The binder covers one continuous surface of the target, built from an exposed strand, the helix beside it, part of a second helix and the loops around them. It is a mixed surface: greasy side chains line the middle, with basic and acidic groups around them. The target is a universal stress protein from Streptococcus, and the binder is a 71-residue minibinder. Structures and rankings alike are computed, and no experiment stands behind any statement about binding here.

Target sequence: MTQQKYENIMVAVDGSREAELAFEKGVNVALRNASRLTIAHVIDTRALQSVSTFDAEVYEDLQEEAQKLMTEYKEKAQKAGVKYVDVVIELGNPKTLLSTDIPDEHKVDLIMVGATGLNAFERLLVGSSSEYILRHAKVDLLVVRDKEKTF

Starting binder sequence: SEEDKRARILLELAFKYYDNPKGGPYIVLIKKTEEGKGKFIIEVSEEKAEKLEKELEELGFPFEVRKEYLN

Here is the predicted structure of the unmutated complex.
């Protein structure tokens, strides 16, 4: 083998099924490449601002729930054998955070996302986040889709 | 604009041909233009990858299709 292809793989998770499939594939790719795995979750504050009149307490609850979810993913990846697993939770805009900010800060060289985890309507041809990431990512992008769900 | 339209068309074609055949997944790498340095990677069978490549060539996009497995 002449060279390892990926050294730090980022998987974006949001609780959707396609994001979970992307995570499972990301663990396997990380094992095959002997790479680090960065598990990223973005709390999309744009939706919260439109419905809320508050408040640090709501954000603390969301961060606490996110931390529990990310701890579960981290433990699952470690049990599968991934040696170096990082967890990143950010608040803000998923498009810019996932395509550029988090990958740059963490030296990610592969981004993995679910095709519809960030958008409910795959027939509308991919959510705006996936399109944005494709256009603006400086590193490789793997999009994962649940083929068996669509028949 | 023009780059947005090409990205959308590429994703539409990729999902049209997204496939998980028996015998295992195949990964097709599509080289981005010089604006982006990363590759776009999808899972598609070898048979459908040939059809995808033909459609990309007919559209005249400056993309390249390769067939390989993820390491």
């Amino acid at each position: 083998m002449t060279q390892q292809k990926y050294e730090n793989i980022m998987v974006a998770v949001d609780g959707s099924r396609e994001a979970e499939l992307a995570f499972e594939k990301g663990v396997n790719v990380a094992l095959r490449n002997a790479s680090r795995l960065t598990i990223a979750h973005v709390i999309d504050t744009r939706a919260l601002q439109s419905v809320s009149t508050f408040d640090a307490e709501v954000y603390e609850d969301l961060q606490e729930e996110a931390q529990k979810l990310m701890t579960e993913y981290k433990e699952k990846a470690q049990k599968a054998g991934v040696k170096y697993v990082d967890v990143v939770i950010e608040l803000g805009n998923p498009k810019t955070l996932l395509s550029t900010d988090i990958p740059d800060e963490h030296k990610v060289d592969l981004i993995m996302v679910g095709a519809t985890g960030l958008n409910a309507f795959e027939r509308l041809l991919v959510g705006s986040s996936s399109e944005y990431i494709l256009r603006h990512a400086k590193v490789d992008l793997l999009v994962v889709r649940d083929k068996e769900k669509t028949f | 604009s023009e780059e947005d339209k090409r990205a959308r068309i590429l994703l539409e074609l990729a999902f049209k041909y997204y496939d998980n055949p028996k015998g295992g997944p195949y990964i097709v790498l599509i080289k981005k233009t010089e604006e982006g340095k990363g590759k776009f990677i999808i899972e598609v069978s070898e048979e459908k990858a040939e059809k995808l490549e033909k459609e990309l060539e007919e559209l005249g996009f400056p993309f390249e299709v390769r067939k390989e497995y993820l390491n």

In the starting model, the binder's helix 1 lies along the target's helix. Binder D4 and R8 form salt bridges with target R135 and E131, while L11 and F15 cover greasy ground that includes V126. The binder's strand 2 pairs with the target strand around L141. There K39 forms a salt bridge with D140, F40 sits against L134, L141 and V143, and E43 forms a salt bridge with K25. The binder's C-terminal tail lies near K25 and N33.

## Trial 1: G to D at position 38

Here G to D at position 38 is examined, and predicted binding to the target is diminished by it. G38 is in the loop leading into the binder's strand 2, where it lightly touches target K138, V139 and D140. D38 puts a negative charge close to D140, also negative, and repulsion between the two probably contributes. Binder Y18 also loses its contact with K147, and K32 its contact with L134. The template stays as it was.

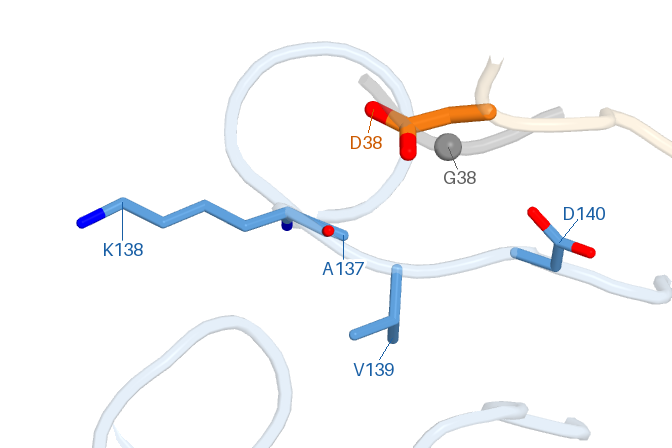
G to D at position 38, with the old side chain in gray, the new one in orange and target residues A137, K138, V139 and D140 in blue. Throughout, dashed lines are the polar contacts of just the one model drawn; a bond that most other predictions lack is treated as absent in the text.

## Trial 2: L to H at position 70

Regarding the target, the L to H variant at position 70 is predicted to be as good a binder as the template. L70, in the C-terminal tail, makes only glancing contact with target Y6, V29, R32 and L142, and H70 makes equally slight contact with Q4. With so little resting on either side chain, a neutral result is plausible. The edit is not carried forward.

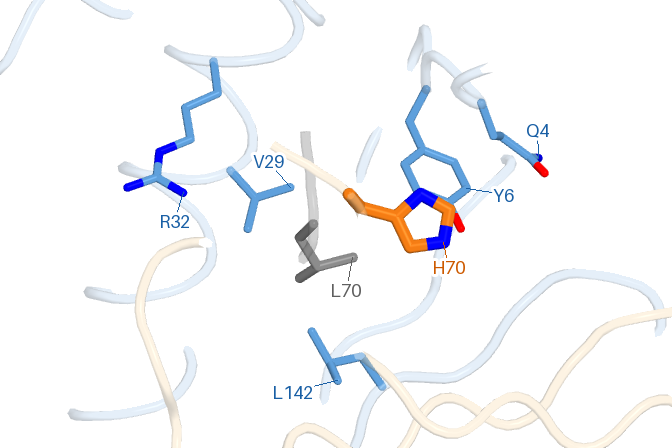
L to H at position 70, with target residues Q4, Y6, V29, R32 and L142.

## Trial 3: G to M at position 38, F to W at position 40, E to N at position 68

For the binder in complex with the target, this triple variant is predicted to be an affinity-reducing change. In the template, G38 lightly touches K138, V139 and D140, F40 sits against L134, L141 and V143, and E68 has no lasting contact. The variant's placement on the target is too uncertain for its new contacts to be read, so they cannot explain the result or divide the blame. The template is unchanged.

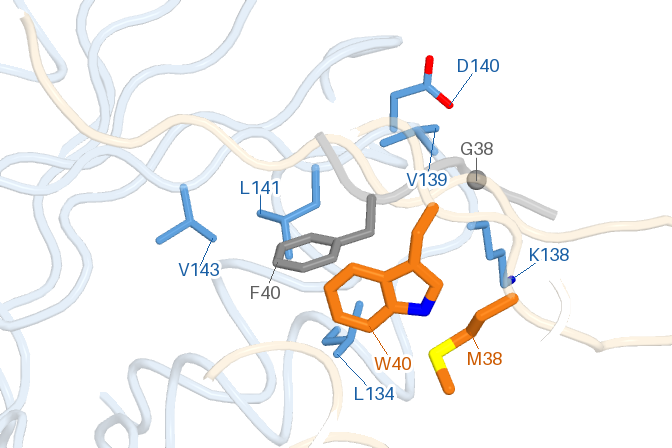
G to M at position 38 and F to W at position 40, laid onto the earlier design's pose, with target residues L134, K138, V139, D140, L141 and V143.

## Trial 4: Y to K at position 18

The complex between the target and the Y to K variant at position 18 is predicted to bind far more tightly than the template. Y18, in the loop after helix 1, uses its side chain to hydrogen-bond the backbone of target R145 and lies against R145 and K147. K18 keeps only the contact with R145. Elsewhere, K39 loses its salt bridge with D140 and E43 its packing against K25. The listed contacts therefore do not explain the gain. K18 joins the template.

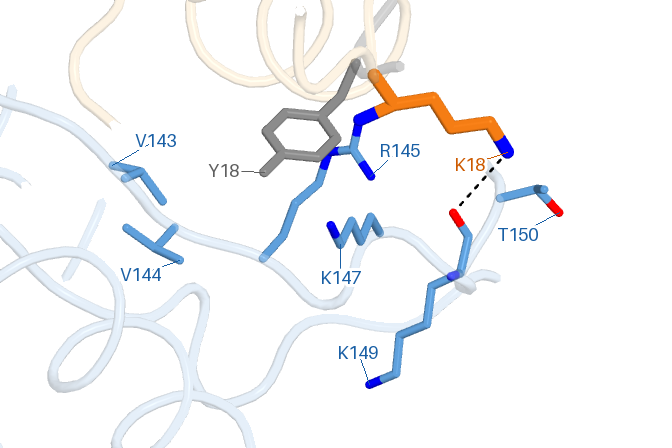
Y to K at position 18, with target residues V143, V144, R145, K147, K149 and T150.

## Trial 5: E to S at position 68

Here E to S at position 68 is examined, and predicted binding is unaffected by it. E68, in the tail, rests on target Q3, while the smaller S68 only grazes Q3 and Q4. The neighboring Y69 gains a backbone hydrogen bond to R32, but K32 loses its side-chain hydrogen bond to the backbone of L134. These small changes may simply offset one another. The template keeps E68.

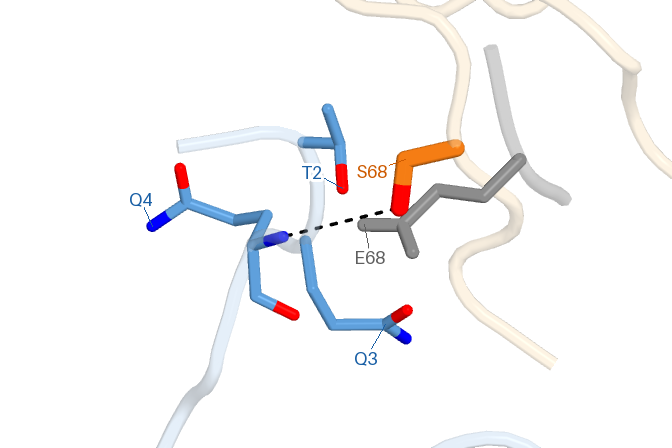
E to S at position 68, with target residues T2, Q3 and Q4.

## Trial 6: D to S at position 4, E to G at position 68, L to A at position 70

Regarding the target, this triple variant is predicted to be a much worse binder than the template. Before the edits, D4 forms a salt bridge with target R135, E68 rests on Q3, and L70 packs against Y6 and V29. Afterward the binder has no reliable placement. S4 has no charge to offer R135, which may contribute, but the three edits cannot be separated. None is kept.

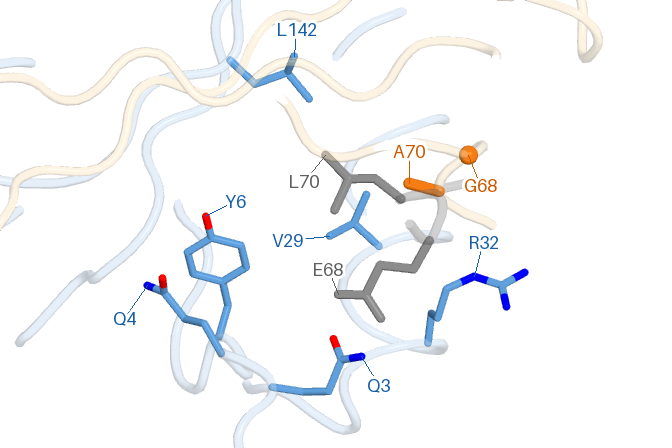
E to G at position 68 and L to A at position 70, laid onto the earlier design's pose, with target residues Q3, Q4, Y6, V29, R32 and L142.

## Trial 7: L to R at position 29

For the binder in complex with the target, L to R at position 29 is predicted to be an affinity-enhancing change. L29, on the binder's strand 1, has no lasting contact with the target. R29 forms a salt bridge with D140, and this pairing of opposite charges is the likely reason for the gain. L11 also reaches V143 and N71 reaches K25, although K32 loses its hydrogen bond to the backbone of L134. R29 enters the template beside K18.

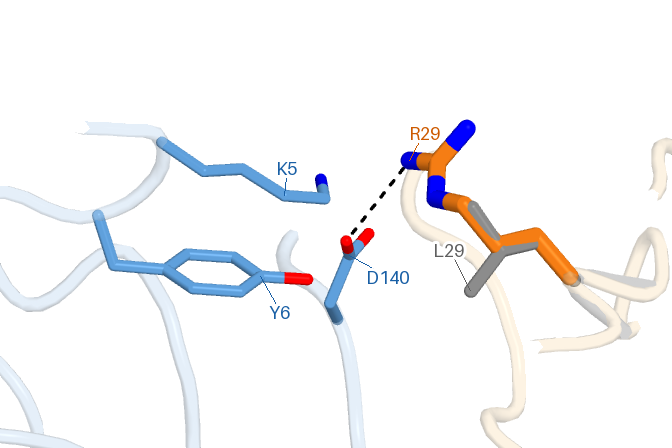
L to R at position 29, with target residues K5, Y6 and D140.

## Trial 8: E to R at position 43

The complex between the target and the E to R variant at position 43 is predicted to bind far less tightly than the template. E43, on strand 2, forms a salt bridge with target K25. R43 carries the same charge as K25 and lies against L142 instead, so the lost charge pairing probably contributes. L11 loses V143, I41 loses L141, and F15 loses its backbone hydrogen bond to R145, while K32 regains its bond to the backbone of L134. E43 stays.

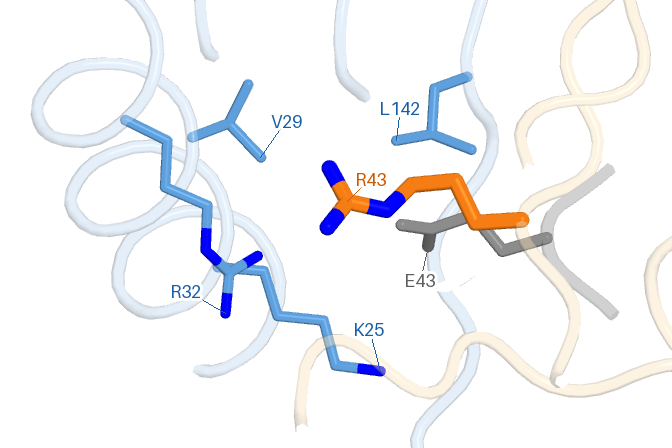
E to R at position 43, with target residues K25, V29, R32 and L142.

## Trial 9: L to K at position 11, Y to E at position 69, N to W at position 71

Here these three edits are examined together, and predicted binding is strongly diminished by them. On helix 1, L11 covers target E131, L134 and V143, whereas K11 has a hydrogen bond to S130. Y69 gives up its backbone hydrogen bond to R32. W71 trades K25 and N28 for Y6, V29, L110 and L142, and its own backbone bonds R32, but L70 is displaced from Y6 and V29. I41 also loses L141, and E3 gains R135. Putting a charge where L11 met greasy residues may hurt, though no single edit can be blamed. The template remains.

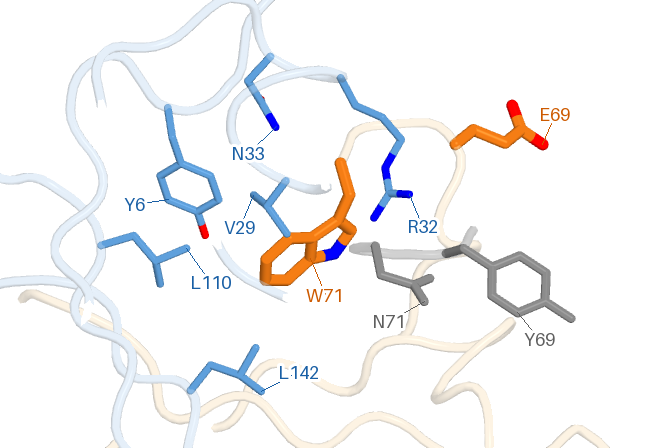
Y to E at position 69 and N to W at position 71, with the old binder laid onto the new pose and target residues Y6, V29, R32, N33, L110 and L142.

## Trial 10: F to L at position 15, R to Y at position 29, E to R at position 68

Regarding the target, this triple variant is predicted to be a much worse binder than the template. L15 keeps the backbone hydrogen bond to R145 and the packing there, exchanging A115 for V126. Y29 loses the salt bridge with D140 and only brushes Y6. Position 68 has no lasting contact before or after. K32 regains its bond to the backbone of L134, but N71 leaves K25. The missing charge pair at position 29 is a plausible contributor, not an isolated cause. None of the edits is adopted.

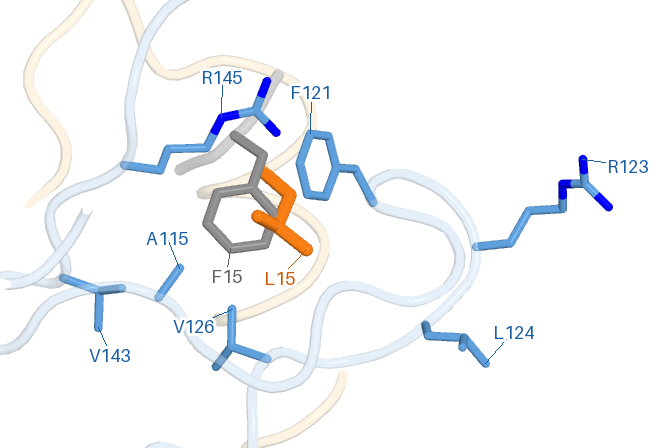
F to L at position 15, with target residues A115, F121, R123, L124, V126, V143 and R145.

## Trial 11: K to Q at position 37, F to W at position 40, L to Y at position 70

For the binder in complex with the target, this triple variant is predicted to be a strongly affinity-reducing change. Q37 exchanges contact with K138 for a side-chain hydrogen bond to the backbone of R135. W40 keeps F40's contacts with L134, L141 and V143. Y70 moves from Y6 and V29 to R32 and loses a backbone hydrogen bond to N33. The whole binder shifts: L10 loses L134, L11 loses V143 and N71 loses K25, while K32 regains the backbone of L134. The bulkier Y70 may fit its old site poorly, but the edits remain entangled. The template stands.

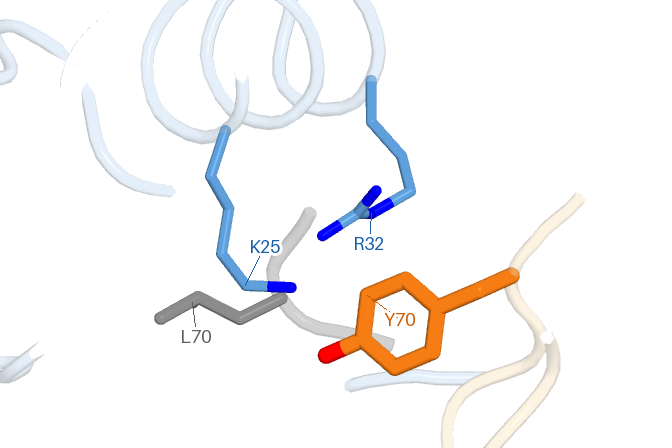
L to Y at position 70, with the old binder laid onto the new pose and target residues K25 and R32.

## Trial 12: R to V at position 29

The complex between the target and the R to V variant at position 29 is predicted to bind far less tightly than the template. R29's salt bridge with target D140 disappears, and V29 of the binder touches nothing steadily. An uncharged side chain cannot replace that pairing, the likeliest reason for the loss. I41 also leaves L141, and L70 leaves the target's Y6 and V29, while A7 gains L134. R29 is retained.

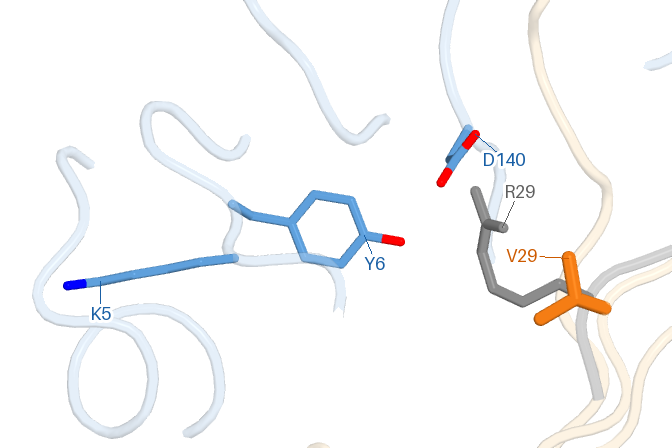
R to V at position 29, with target residues K5, Y6 and D140.

## Trial 13: F to W at position 15

Here F to W at position 15 is examined, and predicted binding is unaffected by it. On helix 1, F15 packs against target A115 and R145 and has a backbone hydrogen bond to R145. W15 keeps both interactions with R145 but not the contact with A115, and L11 loses V143. One large aromatic replaces another, which may be why little changes. The template keeps F15.

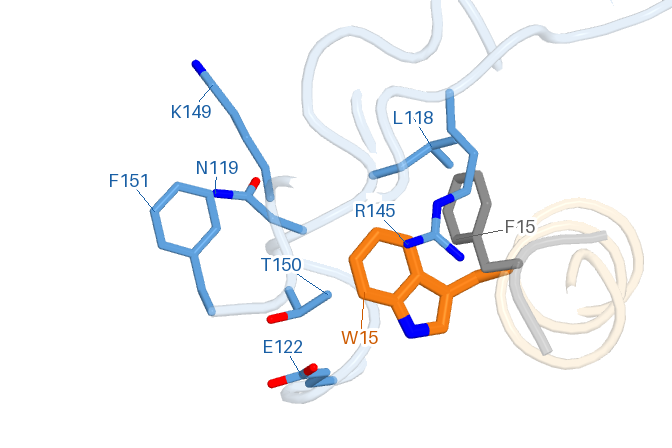
F to W at position 15, with target residues L118, N119, E122, R145, K149, T150 and F151.

## Trial 14: F to I at position 40

Regarding the target, the F to I variant at position 40 is predicted to be a much worse binder than the template. F40, on strand 2, sits firmly against target L134, L141 and V143. I40 touches only the first two, and lightly, while L11 also loses V143. I is greasy too, but smaller than F, so it probably covers this patch less fully. F40 remains.

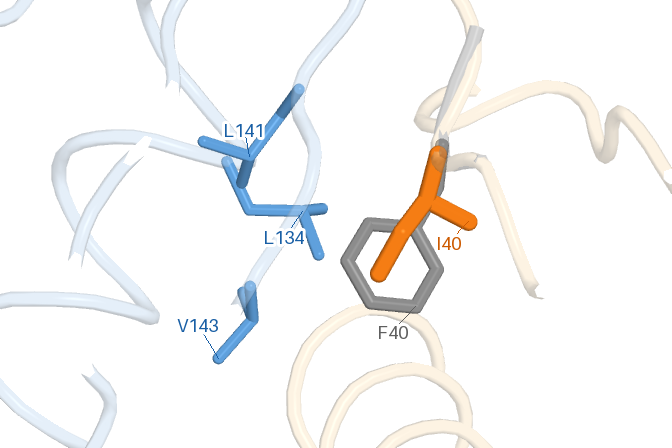
F to I at position 40, with target residues L134, L141 and V143.

## Trial 15: F to W at position 15, K to Q at position 18, D to N at position 19

For the binder in complex with the target, this triple variant is predicted to be an affinity-enhancing change. W15 now packs against target L118, R145, K149 and F151 and keeps its backbone hydrogen bond to R145. Q18 and N19 lose backbone hydrogen bonds to R145 and K147, leaving light contacts. The wider reach of W15 may help, but that edit alone was neutral, so the gain cannot be credited to it. All three edits join R29 in the template.

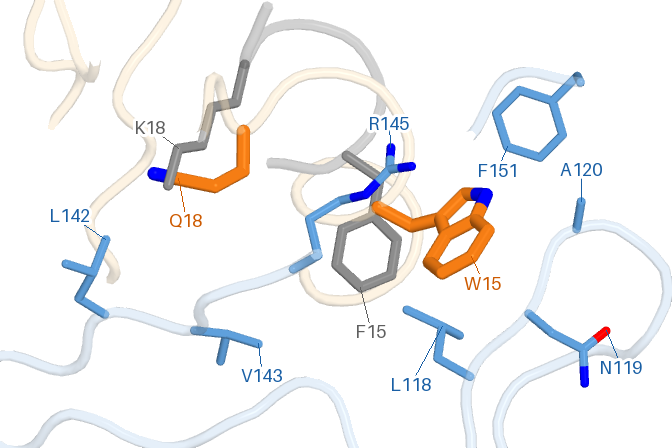
F to W at position 15 and K to Q at position 18, with target residues L118, N119, A120, L142, V143, R145 and F151.

## Trial 16: E to D at position 68

The complex between the target and the E to D variant at position 68 is predicted to bind as tightly as the template. E68 only skims target Q3, while D68 forms a salt bridge with R32. T33, however, loses its contact with R135. The new charge pair, at the edge of the interface, may add too little to matter. E68 stays.

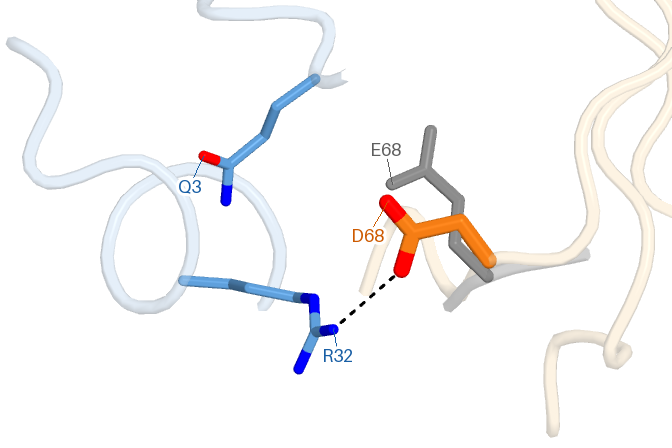
E to D at position 68, with target residues Q3 and R32.

## Trial 17: G to Q at position 38

Here G to Q at position 38 is examined, and predicted binding is strongly diminished by it. The Q38 side chain gains a hydrogen bond to the backbone of target L134, but the binder shifts. K32 loses its packing on L134 and its bond to the backbone of A137, and T33 loses R135. A7 gains E131. Q38 has no charge, so a likely problem is the room that a side chain needs where G has none. G38 is kept.

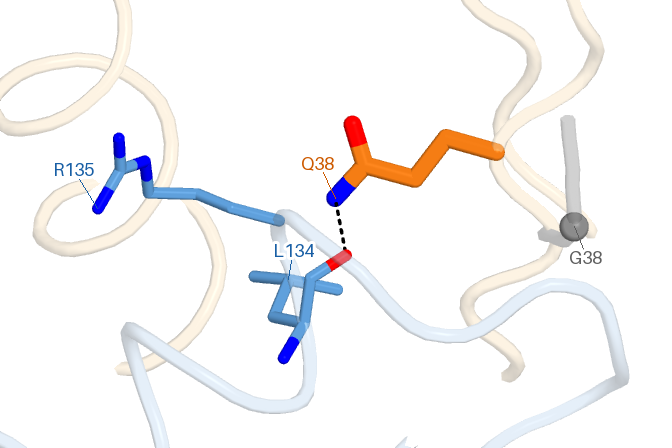
G to Q at position 38, with the old binder laid onto the new pose and target residues L134 and R135.

## Trial 18: Q to F at position 18

Regarding the target, the Q to F variant at position 18 is predicted to be a worse binder than the template. F18 gains packing against target V144, R145 and K147, where Q18 only grazes L142, V143 and R145. Yet I41 loses L141 and N71 loses K25. A greasy ring may suit this strongly basic edge poorly, despite its added contact. Q18 remains.

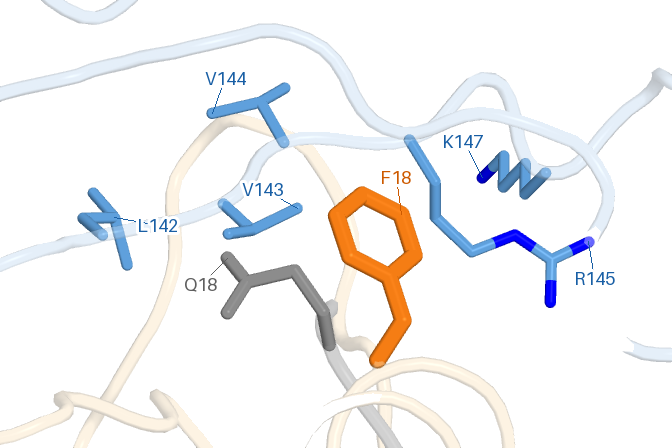
Q to F at position 18, with target residues L142, V143, V144, R145 and K147.

## Trial 19: K to M at position 32, T to W at position 33, R to Y at position 66

For the binder in complex with the target, this triple variant is predicted to be an affinity-reducing change. M32 still covers target L134 but cannot keep K32's side-chain hydrogen bond to the backbone of A137, a possible cost. W33 stays on R135 and adds a side-chain bond to the backbone of L134. Y66 only brushes Q4, much as R66 brushed T2, Q3 and Q4. R29 gains a hydrogen bond to Q4, and L11 loses S130. The edits cannot be judged separately, and the template is unchanged.

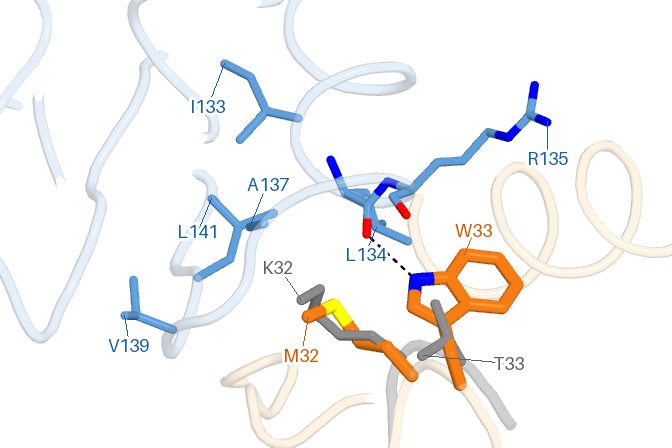
K to M at position 32 and T to W at position 33, with target residues I133, L134, R135, A137, V139 and L141.

## The final design

The overall best is the template from trial 15, which differs from the start by W15, Q18, N19 and R29. It is predicted to bind far better than the starting design.

Final binder sequence: SEEDKRARILLELAWKYQNNPKGGPYIVRIKKTEEGKGKFIIEVSEEKAEKLEKELEELGFPFEVRKEYLN

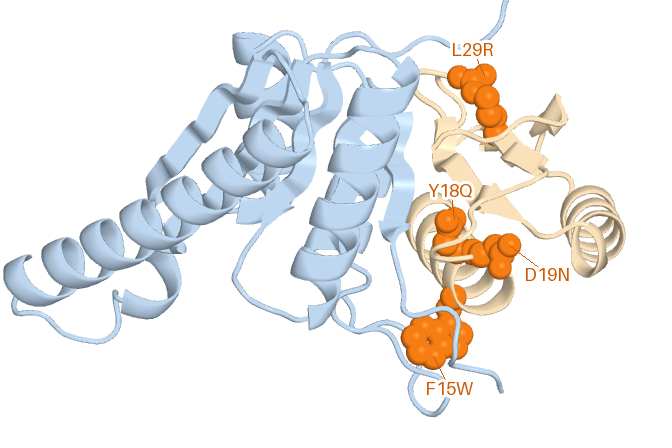
The whole final complex, with the target in pale blue, the binder in pale orange and the side chains that differ from the start as orange spheres.

## What this target wants from a binder

The predictions favor a greasy center with matched charges around it. Position 40 wants a large aromatic against L134, L141 and V143: F serves, I falls well short, and W was tried only in company. Position 11 probably wants to stay greasy, though K was never tested there alone. Position 15 accepts F or W, with W part of the best combination.

Charges need their opposites. R at position 29 answers D140, and E at position 43 answers K25; losing either is predicted to be costly. D4 and R8 pair with R135 and E131 in the final model, but no variant isolates their value.

Position 38 is best left as G, since both D and Q weaken predicted binding there. Position 18 favors K or Q over an aromatic, although the contacts never fully show why. Position 68 tolerates S or D, so it offers little leverage. The main things to avoid are side chains in the tight loop at position 38, like charges facing K25 or D140, and the assumption that more contacts mean a better binder.